# Supplementary Note: Sequential Swaps in an Antibody Fv Against the C-Deglycosylation Enzyme Beta Subunit

The target is the C-deglycosylation enzyme beta subunit from Bacillota; the sequence shown may be one domain of it.

Target sequence: MNDKYIIVENSMENTIQEDGVQVFQFRIRIPYYEGVPFSQIDFIRAFVDGREIAPEDLRVVAKTGEVFRMEELSTCLNFFWEYGEGLQIRVMRGGLPRGKHRLDVEAAIRVIYAPKGFGTRAYREFEIV

Starting design, an antibody Fv with heavy chain (HC) and light chain (LC), each numbered sequentially from its first residue: VH: QVQLQQSGPGLVKPSGTLSLTCAVSGASSYFWIIWSWVRQSPGRGLEWIGGIDNSGKTKYSPSLKSRVTMSVDQPKNQFSLHLTSVTAADTAVYYCARGDGFDAYWGQGTLVTVSS VL: DIQLTQSPSSLSVSVGDRVTITCRASQAIGLKLAWYQQKPGKAPKLLLYAADLLQSGVPSRFSGSGSGTDFTLTISSLQPEDFATYYCQHVGLQWFFGGGTKVEIK

Backbone model:
């Protein structure tokens, strides 16, 4: 399914971190009607060209610049994923080659009374120029 | 694609109960769903009646709360509205609606007239 | 409770005009705002959500902007099928609607 909300249009790009390392990054919007603290992110999974990125290679970047590993999110009570705002995700596997690619994501949040593992999947096709 | 089909009587006697059902067809690609009822008096704006989400969290409009009940039958993909002790002021077109995170789907509307 | 104030309540315009409708929330609501179009005898139709995201099948002449308390719907060049009433809505478990803006032929 092509989802125009979850994966932010034109957010898939290569970038250079402060340490000079090239990474791939993208932004995703919360699949919920309001925001949650990072500690309520159950999981985020990313697939590039059909291959899952290992969770240890994903980073969540706060608006203020803090960078978190997936396992660190459970204690992040003061950082928020707000409705409609793009959450920055980095893939620590170098940049993607030029050309056409596909990004699939799966994301779930923990809210009171929601089933465990309840998540949403979306995809976009894009090009690295 | 998601479609909403409304059913229920279009004429209700004063002090009776307005009862409407909304049947939903099609698959949702999102984990979060809000089922809502909205009404619109002739020539007037939209008035929200109440909503229920996937977790069972329920809110009703404060002005209607004492008279309204909503329910969801998830196995049947149906949700219902009951409004008790109706008066002529409750005459309106009633819409069901369902939100799927980035979409909202609306029923065609049911004109309900409260008259003897 | 959140109140949404739409301006203007009505517009008299011609085909091809640029139309701007505003919605002001009584408190900050972030991006939790949607825009609807409603024609007589029809259910409301979602145009934009999250303040500026265009719903599938909605023409690109419709656009939205804003965050927090002040939001705008713009129709860049009005078409004959755009004569309708437009509503803003605060989204969430509770739904709050603006009073509507009727766009009529001049």

All structures and binding outcomes below were computed, not measured, so every effect on binding is a prediction.

## Round 1: LC L53W

Under LC L53W, the interface with the target was predicted to become much weaker. Position 53 lies in CDR-L2, where the binder's Leu53 had rested against target Tyr5 and Arg29. With Trp53 in its place, the model could not settle on a reliable placement, so no new contacts can be read. Tryptophan is far larger than leucine, and the space beside Tyr5 and Arg29 may not have accommodated it. Leu53 stayed in the running best.

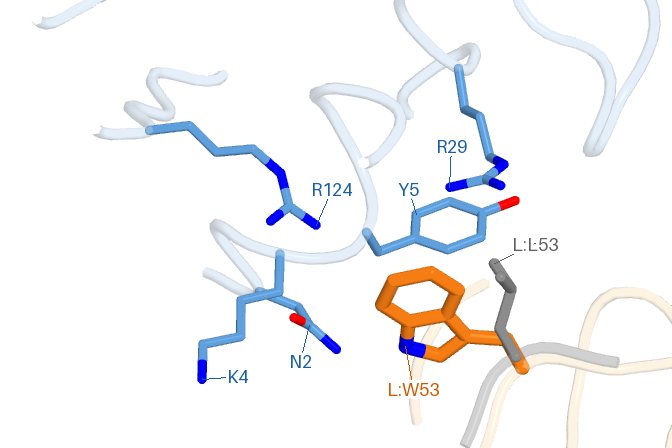
Close-up of LC L53W, with the old side chain in gray, the new one in orange and target residues Asn2, Lys4, Tyr5, Arg29 and Arg124 in blue. The close-ups each come from a single predicted structure, whose polar contacts are dashed; the text follows the consensus of the predictions, so the two can differ.

## Round 2: HC Y30F and LC K32R

Mutant HC Y30F with LC K32R: predicted target binding was diminished. In CDR-H1, HC Tyr30 had lain against target Thr120, and Phe30 held no lasting contact with the target. In CDR-L1, LC Lys32 had touched target Glu34 and Tyr83, and Arg32 kept both neighbors, plausibly because it carries the same positive charge. The binder also moved relative to the target, and LC Val91 lost its contact with target Tyr83. The two swaps were made together, so neither can be blamed alone. The running best was unchanged.

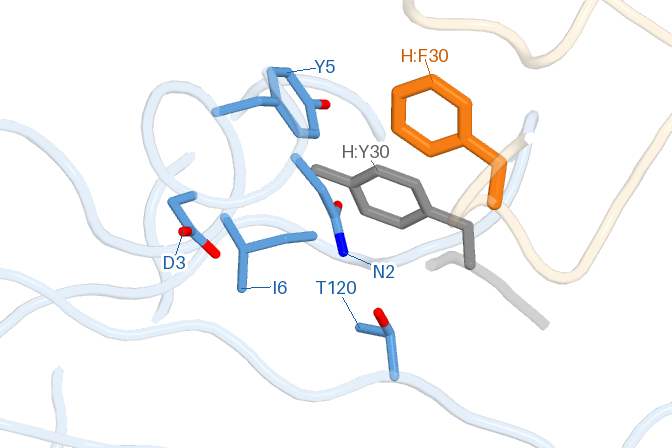
Close-up of HC Y30F, with target residues Asn2, Asp3, Tyr5, Ile6 and Thr120.

## Round 3: HC S29L, HC N54D, LC K32S and LC G92N

Against the target, the form with HC S29L, HC N54D, LC K32S and LC G92N was predicted to perform far worse than the running best. Before the swaps, HC Ser29 in CDR-H1 had no lasting target contact, HC Asn54 in CDR-H2 sat against target Phe118, LC Lys32 touched target Glu34 and Tyr83, and LC Gly92 in CDR-L3 only grazed target Tyr33. The combined variant gave no dependable placement. Replacing Lys32 with serine removed a positive charge near the negatively charged Glu34, which may have contributed, but the round does not separate the four swaps. None was carried forward.

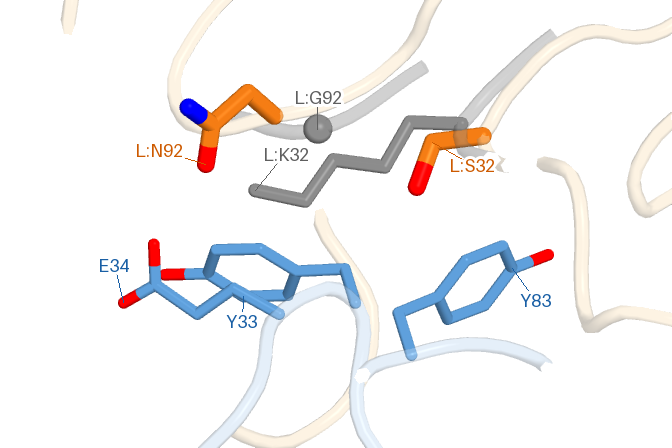
Close-up of LC K32S and LC G92N, with the variant laid onto the earlier design's pose and target residues Tyr33, Glu34 and Tyr83 drawn.

## Round 4: LC A50F

With LC A50F set against the running best, the predicted result was far worse. The binder's Ala50, in CDR-L2, had made a small nonpolar contact with target Tyr83. No trustworthy placement emerged for Phe50. The likeliest reason is size: a phenyl ring needs much more room than alanine's methyl group. Ala50 was kept.

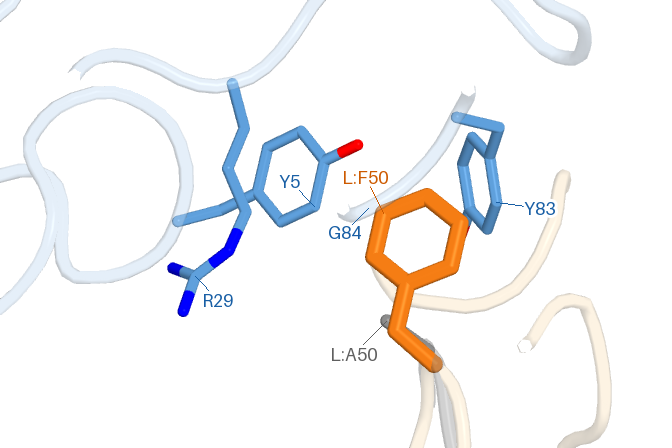
Close-up of LC A50F, with the variant laid onto the earlier design's pose and target residues Tyr5, Arg29, Tyr83 and Gly84 drawn.

## Round 5: HC F102Y

In the HC F102Y variant, the bond with the target was predicted to be stronger than in the running best. Position 102 is in CDR-H3. Phe102 had touched only target Tyr5, whereas Tyr102 lay against target Tyr5, Arg29, Ile30, Tyr83 and Gly84, and its side chain hydrogen-bonded to the backbone of Ile30 and Gly84. Tyrosine keeps the aromatic ring and adds a polar hydroxyl, which probably accounts for the new hydrogen bonds.

Other contacts were rearranged. HC Phe31 reached target Pro115 and LC Leu31 reached target Glu85, while HC Trp32 lost target Tyr33 and LC Tyr49 exchanged target Tyr5 for Tyr83. HC Tyr102 was carried forward into the running best.

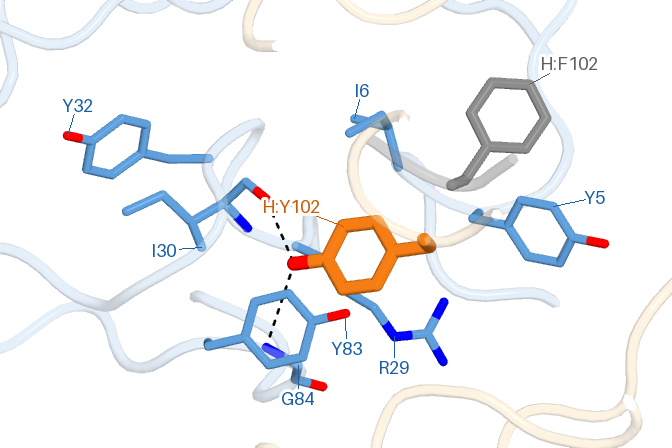
Close-up of HC F102Y, with target residues Tyr5, Ile6, Arg29, Ile30, Tyr32, Tyr83 and Gly84.

## Round 6: HC D103S

Here HC D103S was examined, and predicted binding to the target was greatly diminished by it. The binder's Asp103, next to Tyr102 in CDR-H3, had only brushed target Tyr5. The Ser103 variant had no reliable placement. The swap removed a negative charge, but so slight a contact does not explain so large a predicted loss. Asp103 remained.

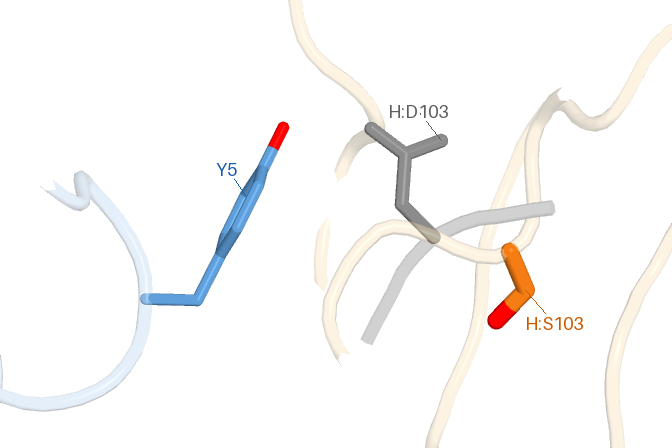
Close-up of HC D103S, with the variant laid onto the earlier design's pose and target residue Tyr5 drawn.

## Round 7: HC F31L, HC S55R, HC G101R and LC Q55S

Under HC F31L, HC S55R, HC G101R and LC Q55S, the interface with the target was predicted to become much weaker. In the running best, HC Phe31 lay against target Pro115, HC Ser55 grazed target Ile112, and the backbone of HC Gly101 hydrogen-bonded to target Tyr83. In CDR-L2, LC Gln55 both touched target Tyr5 and hydrogen-bonded to it. The variant could not be placed with confidence. Arginine at 101 put a long, charged side chain where glycine has none, and crowding there is one possible cause. With four swaps made at once, it remains only a possibility. All four original residues were retained.

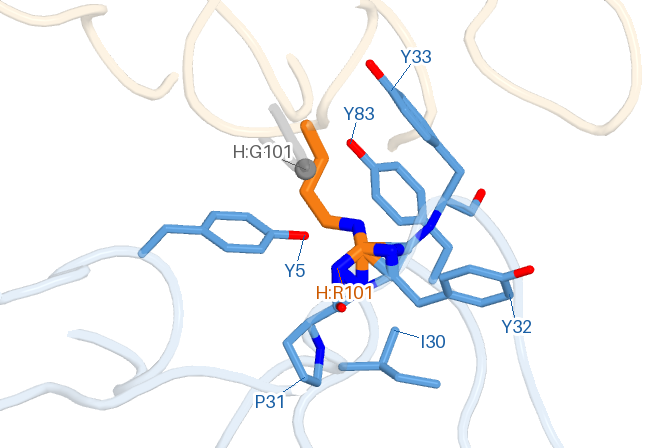
Close-up of HC G101R, with target residues Tyr5, Ile30, Pro31, Tyr32, Tyr33 and Tyr83.

## Round 8: HC Y102R and LC L93Y

Mutant HC Y102R with LC L93Y: predicted target binding was greatly diminished. HC Tyr102 was the residue lying against target Tyr5, Arg29, Ile30, Tyr83 and Gly84, with its hydrogen bonds to the backbone of Ile30 and Gly84. LC Leu93, in CDR-L3, sat against target Tyr33. No dependable placement was found for the pair. Arg102 gave up the aromatic ring and brought a positive charge near target Arg29, which was probably unfavorable. The effect of L93Y cannot be separated from it. Both swaps were dropped.

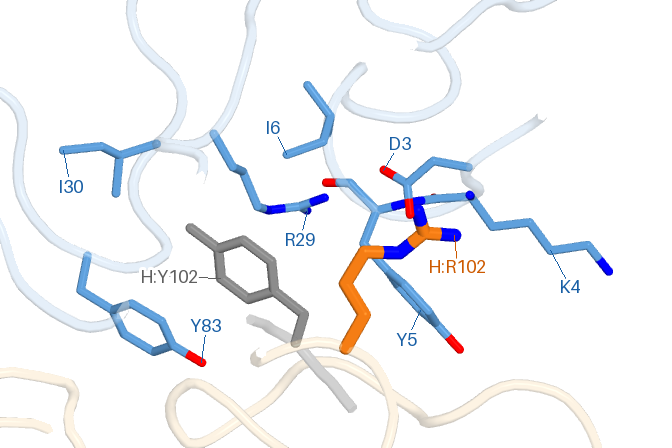
Close-up of HC Y102R, with the variant laid onto the earlier design's pose and target residues Asp3, Lys4, Tyr5, Ile6, Arg29, Ile30 and Tyr83 drawn.

## Round 9: HC W32F and HC Y102F

Against the target, the form with HC W32F and HC Y102F was predicted to perform far worse than the running best. Trp32, in CDR-H1, had lain against target Tyr32, Val111 and Ala114; Phe32 met target Pro31, Tyr32 and Phe118 instead. Phe102 touched target Tyr5 and Ile6 but made none of Tyr102's hydrogen bonds, as expected of a side chain without a hydroxyl.

The whole binder moved. HC Tyr30 lost a hydrogen bond to target Asp3 and its contact with Ile6, and HC Asp53 no longer lay against target Tyr33. HC Phe31 gained target Thr120, and LC Tyr49 gained target Tyr5. Round 5 had isolated the change between Phe and Tyr at 102, but the share due to W32F is unknown. The running best kept Trp32 and Tyr102.

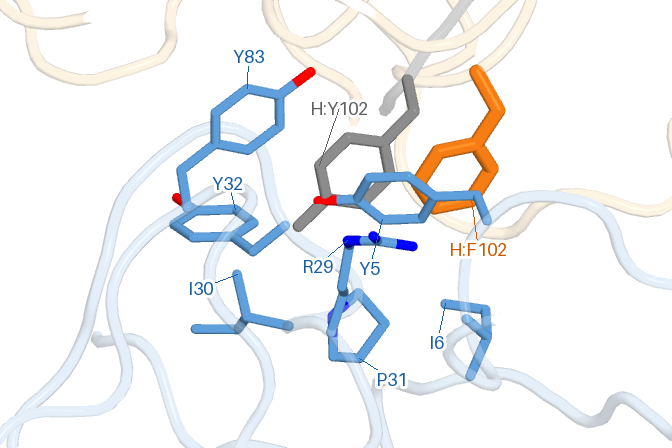
Close-up of HC Y102F, with target residues Tyr5, Ile6, Arg29, Ile30, Pro31, Tyr32 and Tyr83.

## Round 10: HC I34P

With HC I34P set against the running best, the predicted result was far worse. Ile34, in CDR-H1, had made a nonpolar contact with target Tyr33. The Pro34 variant had no placement that could be trusted. Proline's ring restricts the backbone, so the swap may have disturbed the shape of the loop. Ile34 stayed.

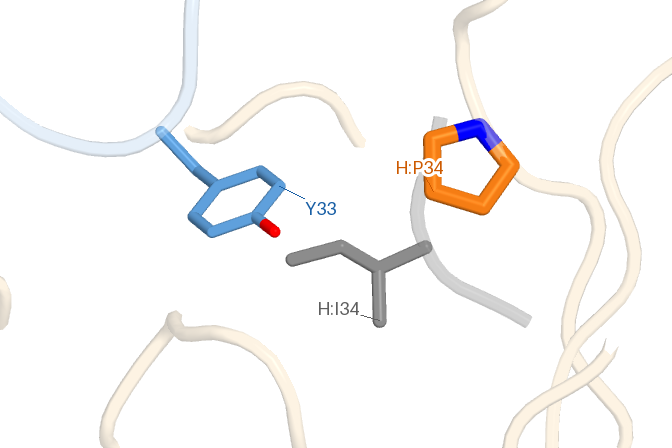
Close-up of HC I34P, with target residue Tyr33.

## Round 11: LC Y49M and LC V91I

In the variant with LC Y49M and LC V91I, the bond with the target was predicted to be stronger than in the running best. Both positions face target Tyr83, 49 from the framework and 91 from CDR-L3. Tyr49 had lain against that residue, while Met49 only skimmed it. Ile91 kept the contact Val91 had made. Isoleucine is slightly larger than valine and equally nonpolar, so it may have covered Tyr83 better, though the paired swaps leave this unproven. Met49 and Ile91 were both carried forward.

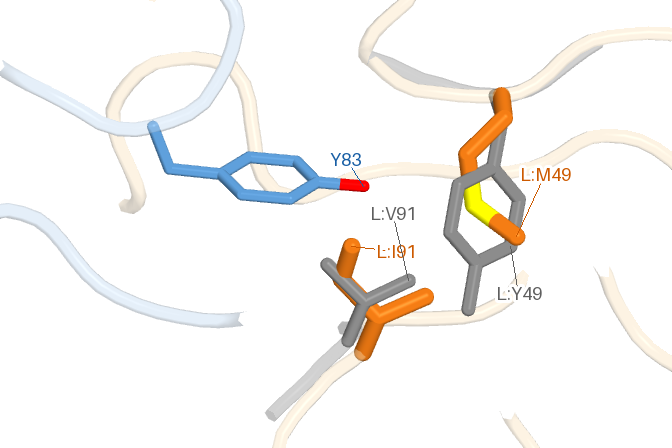
Close-up of LC V91I and LC Y49M, with target residue Tyr83.

## Round 12: HC Y30I

Here HC Y30I was examined, and predicted binding to the target was essentially unaffected by it. In the running best, Tyr30 lay against target Pro31; Ile30 turned up against target Gly119. HC Trp32 gained target Phe118 and HC Asp103 gained target Tyr5, while HC Phe31 lost target Pro115. These gains and losses may roughly have offset one another. With no clear advantage, the swap was not carried forward, and Tyr30 stayed.

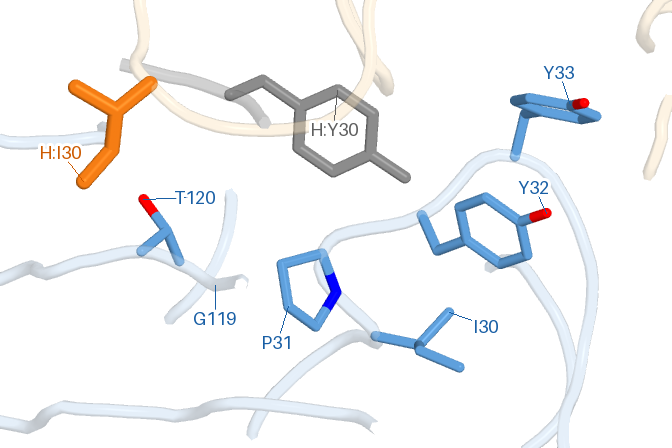
Close-up of HC Y30I, with target residues Ile30, Pro31, Tyr32, Tyr33, Gly119 and Thr120.

## Round 13: HC Y102D

Under HC Y102D, the interface with the target was predicted to become weaker. Tyr102 had lain against target Tyr5, Ile6, Arg29, Ile30, Tyr83 and Gly84, with hydrogen bonds to the backbone of Ile30 and Gly84. Asp102 retained only Tyr5. In CDR-L2, LC Gln55 stopped touching target Tyr5, and LC Ser56 lost its hydrogen bond to target Lys4 and its backbone hydrogen bond to Tyr5. Aspartate is short and has no ring, so it probably could not cover the surface that tyrosine had. Tyr102 was kept.

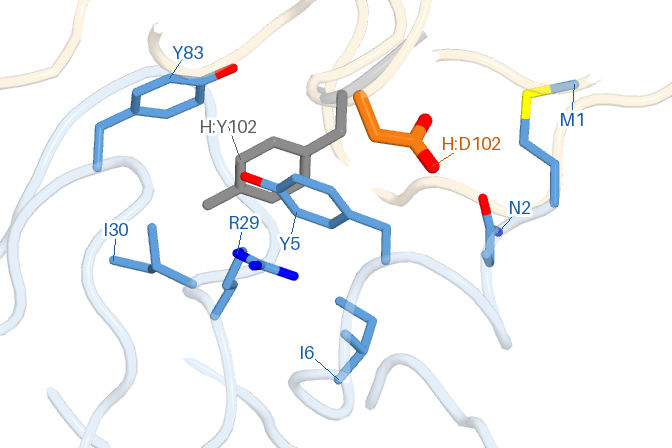
Close-up of HC Y102D, with target residues Met1, Asn2, Tyr5, Ile6, Arg29, Ile30 and Tyr83.

## Round 14: HC I34V, HC W35D, HC G99L and HC D100E

Mutant HC I34V, W35D, G99L and D100E: predicted target binding was enhanced. In CDR-H1, Val34 kept Ile34's contact with target Tyr33, as a similar nonpolar side chain might. Position 35 had no lasting target contact before or after. In CDR-H3, Leu99 just reached target Tyr33 where Gly99 had not, and position 100 stayed clear of the target throughout. HC Asp103 also came to rest against target Tyr5. These modest changes do not fully explain the predicted gain, and the round does not show which swap mattered. All four were carried forward.

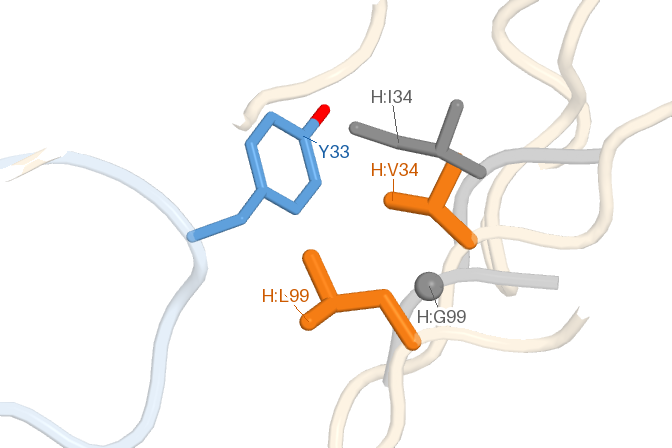
Close-up of HC I34V and HC G99L, with target residue Tyr33.

## Round 15: HC W32L, LC L31F, LC K32S and LC L53K

Against the target, the form with HC W32L, LC L31F, LC K32S and LC L53K was predicted to perform far worse than the running best. HC Trp32 had lain against target Tyr32, Val111 and Ala114; Leu32 met Tyr32, Tyr33 and Phe118. LC Phe31 touched target Glu85 rather than Gly84, and LC Ser32 merely skimmed Tyr83, which Lys32 had covered. LC Lys53 kept target Tyr5 but not Arg29, perhaps because both side chains are positively charged.

Elsewhere, HC Phe31 gained target Gly119, HC Asp103 lost target Tyr5, and LC Gln55 lost both its contact with Tyr5 and its hydrogen bond to it. No single swap can be held responsible. None was carried forward.

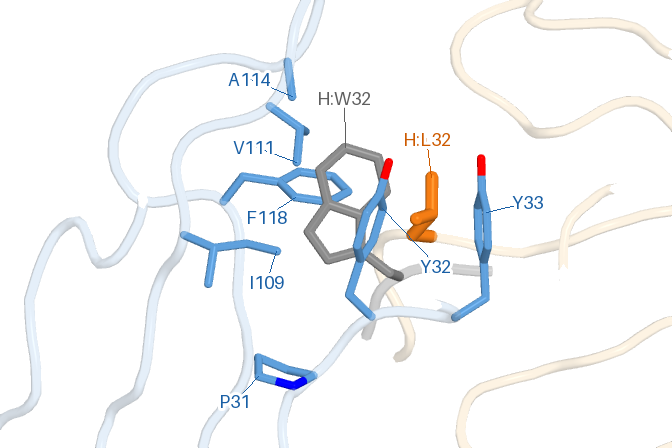
Close-up of HC W32L, with target residues Pro31, Tyr32, Tyr33, Ile109, Val111, Ala114 and Phe118.

## The overall best design

The best design overall was the running best as it stood after round 14. It carries HC I34V, W35D, G99L, D100E and F102Y with LC Y49M and V91I, and was predicted to bind far better than the starting design.

Final design: VH: QVQLQQSGPGLVKPSGTLSLTCAVSGASSYFWIVDSWVRQSPGRGLEWIGGIDNSGKTKYSPSLKSRVTMSVDQPKNQFSLHLTSVTAADTAVYYCARLEGYDAYWGQGTLVTVSS VL: DIQLTQSPSSLSVSVGDRVTITCRASQAIGLKLAWYQQKPGKAPKLLLMAADLLQSGVPSRFSGSGSGTDFTLTISSLQPEDFATYYCQHIGLQWFFGGGTKVEIK

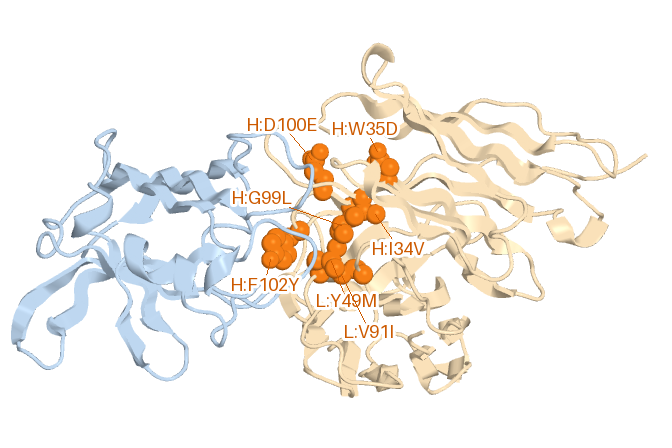
The whole final complex, with the target in pale blue, the binder in pale orange and the side chains that differ from the start as orange spheres.

## What this target wants from a binder

The predictions favor a tyrosine at HC 102 most clearly. It combines an aromatic ring against target Tyr5, Arg29 and Tyr83 with hydrogen bonds to the backbone of Ile30 and Gly84. Phenylalanine and aspartate were each predicted to be weaker there in single-swap comparisons, and arginine fared badly alongside another swap.

Around it, the predictions favor nonpolar side chains of fitting size. HC 34 suits isoleucine or valine against target Tyr33, but not proline. LC 53 suits leucine against Tyr5 and Arg29, and LC 50 suits alanine; a large aromatic at either was predicted to be very costly. LC 91 accepts valine or isoleucine against Tyr83. Tryptophan at HC 32 looks worth keeping, although its replacements were only tried in company.

Polar contacts deserve care too. HC Asp53 hydrogen-bonds to target Tyr33, LC Gln55 to Tyr5 and LC Ser56 to Lys4, but Asp53 and Ser56 were never varied, and Gln55 only within a group. Lysine at LC 32 is favored tentatively, since serine appeared only in failing groups. HC Asp103 is best left alone, even though it sits near the similarly charged target Asp3, because serine there was predicted to be far worse for reasons the contacts do not reveal. HC 30 looks more forgiving, as isoleucine matched tyrosine.